# Reshaping a nanobody against CheD

The target is CheD, a probable chemoreceptor glutamine deamidase from Paracoccaceae, and the binder is a nanobody. Every structure and binding outcome here is computed rather than measured.

Target sequence: MAPRRGWPEGLSTQTIAVIRGEFHVSDDPEIVLSTVLGSCVSVCLYDLDRRIGGMNHYLLADASEGEAASLKYGANAMELLINNLLKRGATRARLQAKVFGGSRMNGRFADIGPRNAEFALRYLAAEDFPVVARDLGGAEARRVNFHPATGKARVVHVGGTVEPAIAAPPPPRPSTRPAASAGVTLF

Starting nanobody: QVQLQESGGGLVQPGGSLRLSCAASGFTILDAGMGWFRQAPGKEREFVAASIVIFGRTNYADSVKGRFTISTDNAKNTVYLQMNSLNSGDTAVYYCAAARKPRRGLTSTTDPDYWGQGTQVTVSS

The two are predicted to dock like this:
């Protein structure tokens, strides 16, 4: 079975939404984890041999609440995801990461998205978890669908922001994607 | 190259306070575990305090818990040790230490990858 080509078209799967402050871990091949990200970040962690993965969704606290409090909040979001994966049989040495979100917002909160993305990358590096794919920054919201049993992710950018032309997105543009009309990027 | 530069040591009366500083260069303290160790005359170097900033964790030796506070200023790339309620047992050379893989912790003298030169703290009796 070649599931990486079949899972986008296998819409018999059940979708579980992961919203801000939540995480979900699953080894069920019929489960897809889904989230919508503006300035928030989602970290998807998975163990290919154990066939288990999970997704969180977090937003760092405002810097006005103190840098230590922001780091503690973000660390807790990561610890919850990691510890639940380990409890269910994942091995640290096999965990790989895909990271999404962190869009730059207009106005007074413009740097929150980039700060969330930077935290994720630093945290994952400190844990020695390789980041094997990313789609971070830019001006557009994202919908991320993550299949935890295989680690595959699909990202759709949600257009229509007032300032998307000002901030070139850091991820590559998928102009060569076969399903280009949907704007879907496979990760 | 990585360097750790301690400052703030000196002579202090029992019950007094001191603040030690450790300026780091060659790496960002946010990417590392930062800690303080001390060595009294004739004794082995021992763990005092650690901060693993990216993990939101601090840890203290039992002998200093409640009296010492480790903190950081990431913009200045500096770690501090606030030492209150000092007693003669706190007399030692205090060393700043760093570990590049912070998930391993920083409580054993074999955990750090880098050491500072040390700063003397003397509590007069």
């Amino acid at each position: 079975m070649a599931p990486r080509r079949g899972w986008p078209e296998g819409l018999s799967t059940q979708t579980i939404a992961v919203i801000r402050g939540e995480f979900h871990v699953s080894d069920d091949p019929e489960i897809v984890l889904s989230t919508v990200l503006g300035s928030c970040v989602s970290v998807c962690l998975y163990d290919l041999d154990r066939r288990i993965g999970g997704m969180n969704h977090y937003l760092l606290a405002d810097a006005s609440e103190g840098e230590a409090a922001s780091l503690k909040y973000g660390a807790n979001a990561m610890e919850l995801l990691i510890n639940n994966l380990l409890k269910r049989g994942a091995t640290r040495a096999r965990l790989q990461a895909k990271v999404f979100g962190g869009s730059r917002m207009n106005g007074r909160f413009a740097d929150i998205g980039p700060r969330n993305a930077e935290f994720a990358l630093r945290y994952l590096a400190a844990e020695d978890f390789p980041v094997v794919a990313r789609d971070l920054g830019g001006a557009e919201a994202r919908r991320v669908n993550f299949h935890p049993a295989t680690g595959k992710a699909r990202v759709v950018h949600v257009g229509g922001t007032v300032e998307p032309a000002i901030a070139a997105p850091p991820p590559p543009r998928p102009s060569t994607r076969p399903a280009a009309s949907a704007g879907v990027t496979l990760f | 190259q990585v360097q750790l530069q301690e400052s703030g040591g000196g002579l202090v009366q029992p019950g007094g306070s001191l603040r030690l500083s450790c300026a780091a260069s060659g790496f960002t303290i946010l990417d590392a575990g930062m800690g303080w160790f001390r060595q009294a005359p004739g004794k082995e170097r021992e763990f005092v305090a650690a901060s693993i900033v990216i993990f939101g964790r601090t840890n203290y030796a039992d002998s200093v818990k409640g009296r010492f506070t480790i903190s950081t200023d990431n913009a200045k790339n500096t770690v501090y040790l606030q030492m209150n309620s000092l007693n003669s047992g706190d007399t030692a050379v205090y060393y700043c230490a760093a570990a590049r893989k912070p998930r391993r912790g920083l409580t054993s003298t074999t955990d750090p990858d880098y050491w500072g030169q040390g700063t003397q703290v003397t509590v007069s009796s």

Residues are numbered sequentially along each chain, without an antibody numbering scheme.

The nanobody starts out against a helical face of CheD. In CDR1, Leu30 rests on the target's Leu71 and Arg122, and Asp31 forms a salt bridge with Arg122. In CDR2, Ile54 lies against Phe119, Arg122 and Tyr123, Phe55 covers Tyr123, Ala126 and Glu127, and Arg57 pairs with Glu79. Framework residue Asn74 hydrogen-bonds to Glu67, while CDR3's Arg103 meets Glu127 near the like-charged Arg92.

This design is the first lead. Each new design modifies the current lead and is compared with it. Substitutions are always in the nanobody, and their contact partners belong to CheD.

## 1. Asp31Tyr, Val53Met and Ile54Trp

Asp31 pairs with Arg122, Val53 grazes Leu71, and Ile54 sits against Phe119, Arg122 and Tyr123. Replacing all three is predicted to weaken binding greatly. No reliable pose emerges. Lost charge and added bulk are both plausible causes.

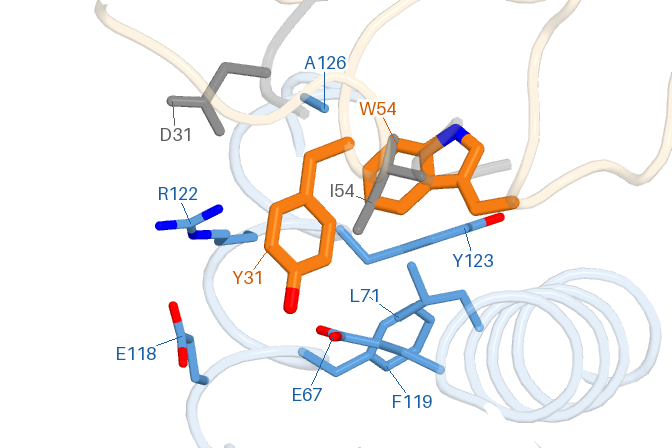
Ile54Trp and Asp31Tyr near Phe119, Arg122 and Tyr123, with old side chains gray, new ones orange and target residues blue. Only one of the repeated predictions is pictured each time, with dashes for its possible hydrogen bonds; some don't hold up in repeat predictions, and the text doesn't count them.

## 2. Ile54Tyr

Here only Ile54 changes, at its spot against Phe119, Arg122 and Tyr123. The design comes out far behind in the prediction, with no dependable placement on CheD. A large, rigid ring probably cannot fit where the compact isoleucine does.

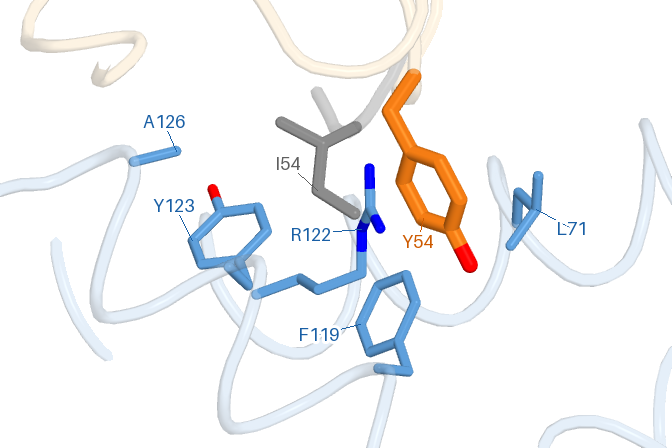
Ile54Tyr beside Phe119, Arg122 and Tyr123.

## 3. Asp31Asn

Asp31, the salt-bridge partner of Arg122, becomes its neutral amide counterpart. This is expected to reduce affinity. Asn31 still hydrogen-bonds to Arg122, which suggests that the negative charge itself matters.

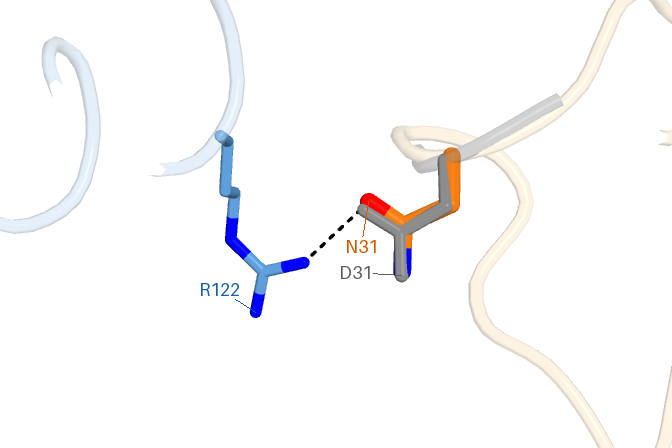
Asp31Asn next to Arg122.

## 4. Leu30Tyr, Ile54Met and Gly56Asp

Leu30 leans on Leu71 and Arg122, Ile54 occupies the Phe119 and Tyr123 patch, and Gly56 just reaches Ala75. Together, the substitutions are predicted to be very harmful. The pose becomes uncertain, and the blame cannot be divided among them.

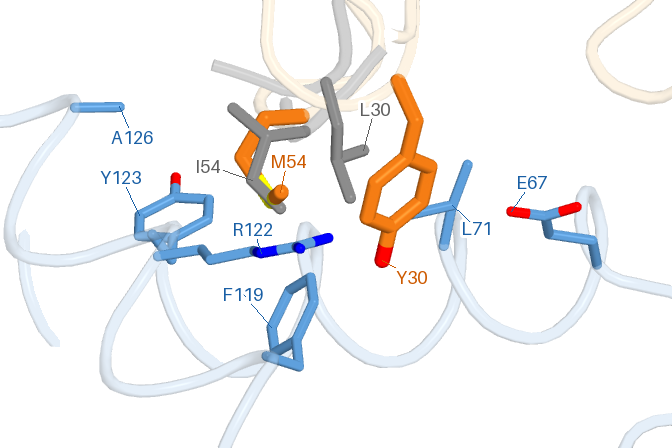
Ile54Met and Leu30Tyr around Leu71, Phe119, Arg122 and Tyr123.

## 5. Leu30Lys, Asp31Gln and Ile54Phe

All three original residues contact Arg122, two through packing and Asp31 through charge. Predicted binding weakens sharply, leaving no trustworthy pose. Removing an acid while adding a lysine near an arginine may be costly, as may the ring at 54.

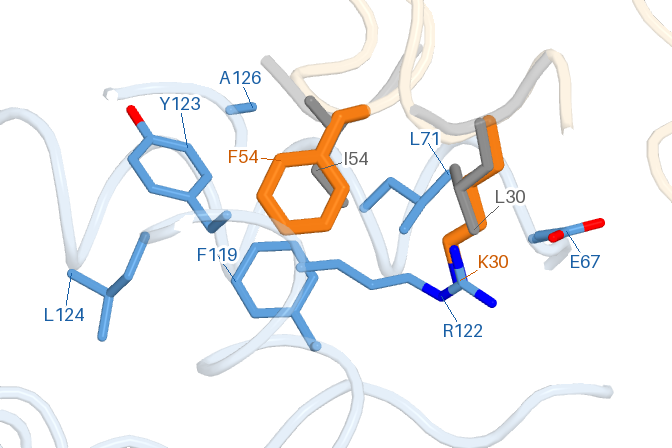
Ile54Phe and Leu30Lys overlaid on the earlier pose, near Leu71, Phe119 and Arg122.

## 6. Gly33Ala, Ile54Leu and Phe55Pro

Gly33 in CDR1 has no lasting target contact, while Ile54 and Phe55 share Tyr123. This design falls far behind in the prediction and finds no convincing position. Proline could distort CDR2, though its effect is not isolated.

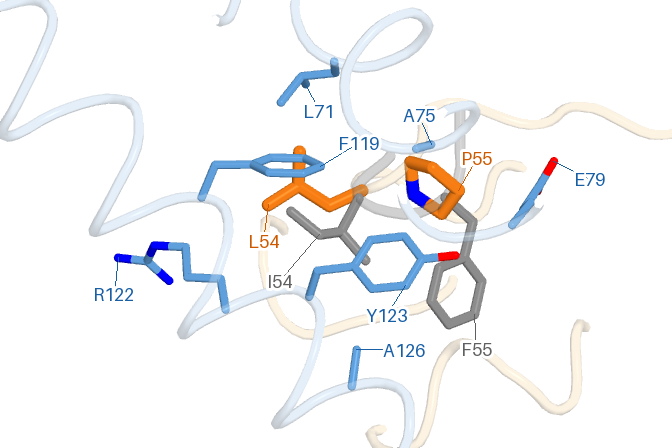
Ile54Leu and Phe55Pro overlaid on the earlier pose, near Phe119, Tyr123 and Ala126.

## 7. Val53Ala

Val53, in CDR2, only brushes Leu71. Trimming it to alanine is predicted to be helpful, and this design becomes the current lead. Ala53 touches Leu71 just as lightly, so the contacts do not explain the gain. Perhaps the loop sits more easily without valine's branch next to the backbone.

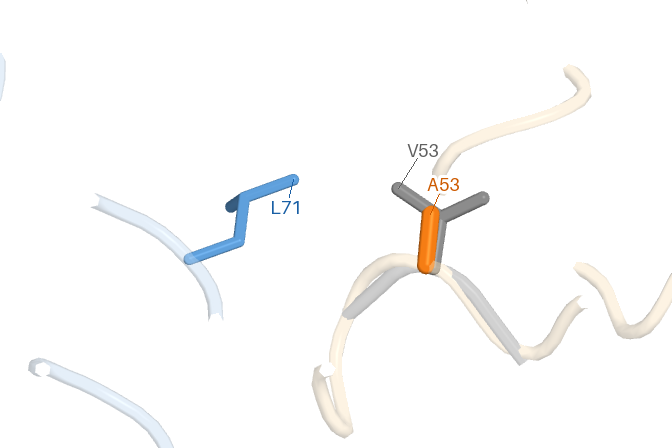
Val53Ala beside Leu71.

## 8. Phe55Leu, Gly56Trp and Thr109Val

Phe55 covers Tyr123, Ala126 and Glu127, Gly56 skims Lys72 and Ala75, and CDR3's Thr109 has no regular partner. The combination is predicted to be harmless but no improvement, so it is not kept.

Leu55 retains phenylalanine's partners, Trp56 spreads over Ala68, Leu71 and Lys72, and Val109 stays out of contact. The nanobody's Arg57 gains a salt bridge to Glu127 but approaches the positive Arg92, and its Lys101 loses a bridge to Asp128. Gains and losses may cancel.

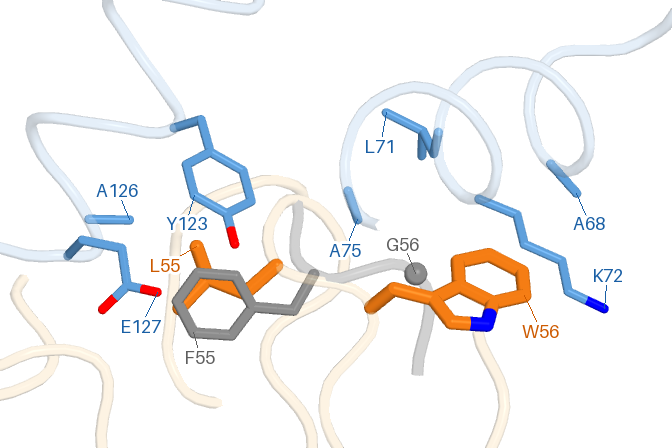
Phe55Leu and Gly56Trp among Ala68, Leu71, Lys72, Tyr123 and Ala126.

## 9. Ile54Met

Ile54, against Phe119, Arg122 and Tyr123, becomes a flexible methionine. The substitution is predicted to weaken binding. Met54 reaches the same residues, so the difference probably lies in the closeness of fit or the cost of ordering a mobile side chain.

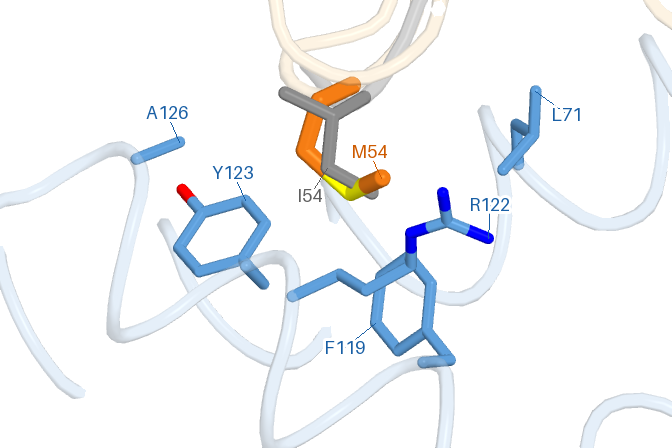
Ile54Met against Phe119, Arg122 and Tyr123.

## 10. Thr28Val, Ile54Val and Lys101Arg

CDR1's Thr28 grazes Arg122, Ile54 holds its usual patch, and CDR3's Lys101 pairs with Asp128. The design comes out behind in the prediction, and in a different pose.

Val54 now meets Ala17, Ser34, Thr35 and Val36, with a backbone hydrogen bond to Ser34. Arg101 pairs with Glu22 and hydrogen-bonds to Ala17's backbone, while Val28 has no stable contact. Even these conservative changes apparently loosen the original arrangement.

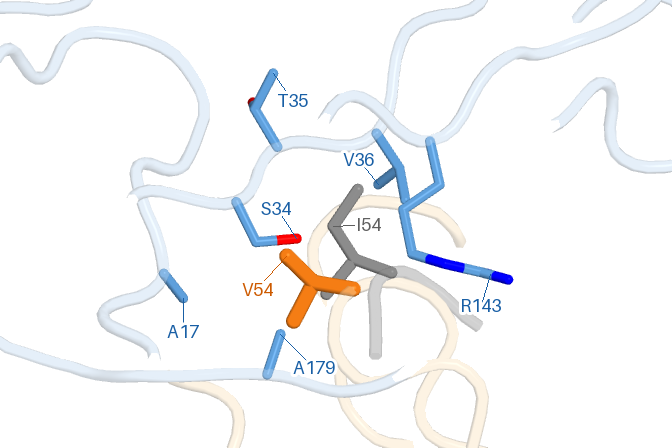
Ile54Val near Ala17, Ser34, Thr35 and Val36, with the earlier nanobody overlaid on this pose.

## 11. Ile54Leu, Phe55Leu and Arg103Leu

Ile54 and Phe55 both press on Tyr123, and Arg103 now only skims Ala126. Three leucines here are expected to reduce affinity severely. No pose is well supported. Since design 8 tolerates Leu55, suspicion falls on the other two, especially at the sensitive position 54.

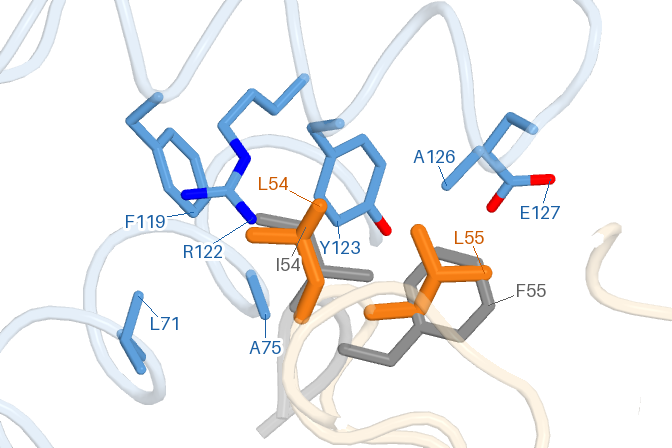
Ile54Leu and Phe55Leu near Phe119, Tyr123, Ala126 and Glu127.

## 12. Leu30Tyr, Ile54Asp and Arg103Glu

Leu30 and Ile54 supply nonpolar contacts around Arg122, while Arg103 lightly touches Ala126. The changes are predicted to be highly harmful, and the nanobody's placement is unresolved. Burying aspartate against Phe119 and Tyr123 would probably be costly, but the other substitutions may contribute.

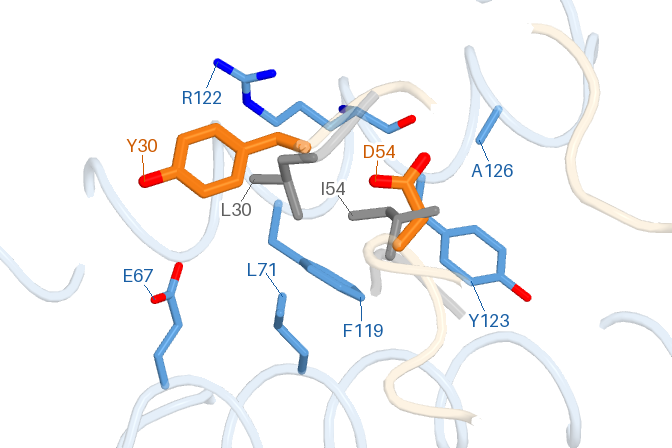
Ile54Asp and Leu30Tyr overlaid on the earlier pose, near Leu71, Phe119 and Tyr123.

## 13. Ala53Leu, Arg103Ala and Pro112Met

Ala53 brushes Leu71, Arg103 brushes Ala126, and CDR3's Pro112 has no steady partner. This set is expected to enhance affinity, and all three substitutions pass into the current lead.

Leu53 packs properly against Leu71, while Ala103 and Met112 make no persistent contact. Elsewhere in the nanobody, Ile54 reaches Ala126, Lys101 hydrogen-bonds to that residue's backbone, and Arg104 rests against Glu79. Better nonpolar packing and less positive charge near Arg92 could both help, though neither is tested alone.

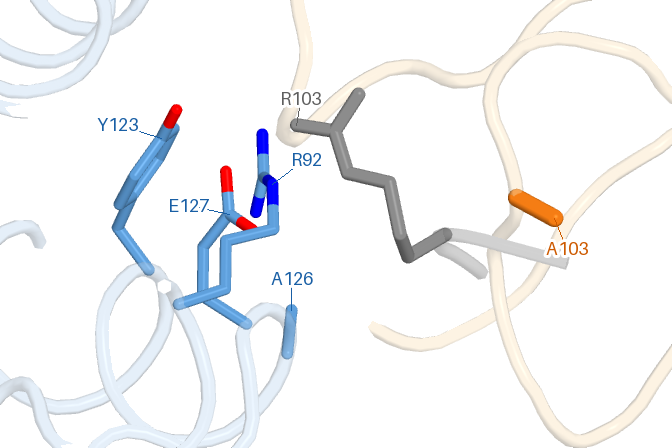
Arg103Ala near Arg92, Ala126 and Glu127.

## 14. Phe55Leu, Gly56Trp and Asp111Asn

Phe55 lies across Tyr123, Ala126 and Glu127, Gly56 skims Lys72 and Ala75, and CDR3's Asp111 has no consistent contact. The design comes out ahead in the prediction and becomes the current lead.

Leu55 keeps the same partners, Trp56 covers Ala68, Leu71 and Lys72, and Asn111 stays clear. The nanobody's Arg57 adds a bridge to Glu127, close to Arg92, and Pro102 settles on Ala126. Ile54 and Lys101 let go of Ala126, and Lys101 also loses Asp128.

The same CDR2 pair brings no gain in design 8, so the benefit may depend on design 13's changes or on the different third substitution.

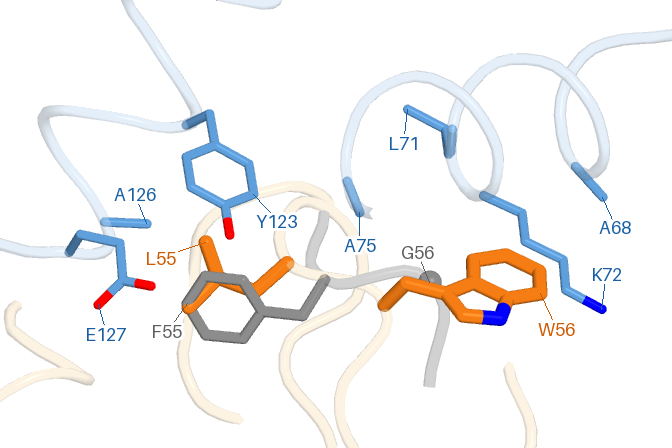
Phe55Leu and Gly56Trp near Ala68, Leu71, Lys72, Tyr123 and Glu127.

## 15. Leu55Ile

Leu55, touching Tyr123, Ala126 and Glu127, is swapped for its isomer. This is predicted to be harmful. Ile55 keeps Tyr123 and Glu127 but misses Ala126, suggesting that branching nearer the backbone suits this surface less well.

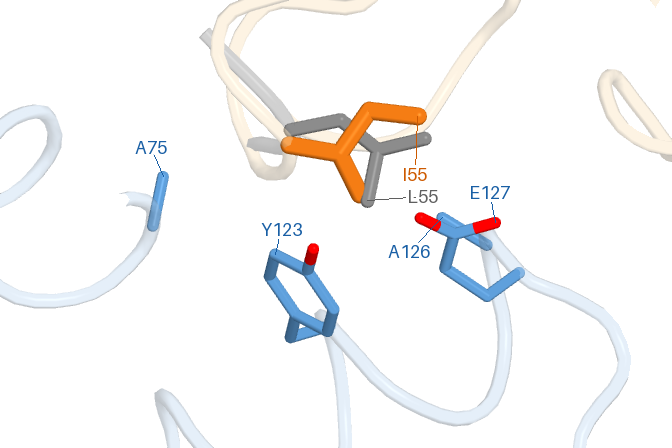
Leu55Ile beside Tyr123, Ala126 and Glu127.

## 16. Leu55Ala

Leu55's side chain, spanning those same three residues, shrinks to a methyl group. Binding is predicted to weaken. Ala55 also misses Ala126, and the nanobody's Arg57 loses its bridge to Glu79. A new backbone hydrogen bond between Ala103 and the target's Ala126 apparently cannot compensate.

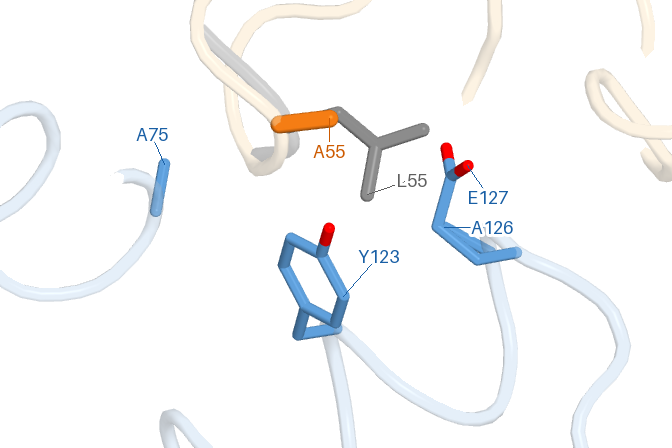
Leu55Ala beside Tyr123, Ala126 and Glu127.

## What CheD wants from a binder

Design 14 is the best overall, far ahead of the start in the prediction and with a confidently modelled interface. It carries Val53Leu, Phe55Leu, Gly56Trp, Arg103Ala, Asp111Asn and Pro112Met.

Final nanobody: QVQLQESGGGLVQPGGSLRLSCAASGFTILDAGMGWFRQAPGKEREFVAASILILWRTNYADSVKGRFTISTDNAKNTVYLQMNSLNSGDTAVYYCAAARKPARGLTSTTNMDYWGQGTQVTVSS

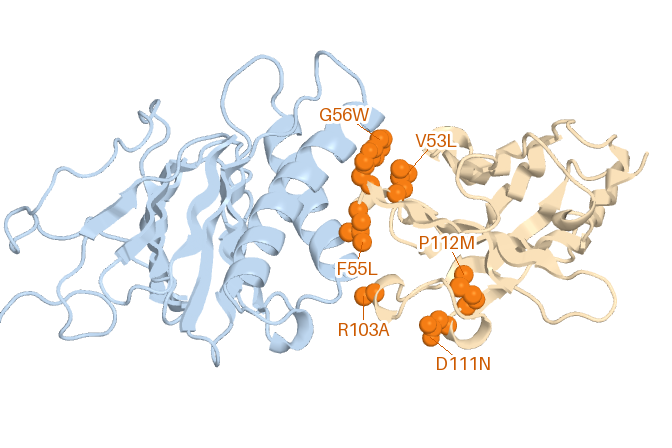
The final complex, with CheD pale blue, the nanobody pale orange and side chains that differ from the start as orange spheres.

The predictions favor a nonpolar CDR2 fitted closely to CheD's helices. Isoleucine at 54 suits the patch formed by Phe119, Arg122 and Tyr123, and every design replacing it falls behind. Position 55 needs to reach Ala126, as leucine and phenylalanine do. Leu30, Leu53 and Trp56 gather around the target's Leu71, although their individual contributions remain unseparated.

Around this core, the predictions favor a negative charge at 31 facing Arg122. The best design also keeps Arg57 between Glu79 and Glu127 and Asn74 on Glu67, both untested by substitution, while Pro102 and Ala103 rest on Ala126 and Glu127.

The changes to avoid, by these predictions, are replacing Ile54, neutralizing Asp31, and putting isoleucine or alanine at 55.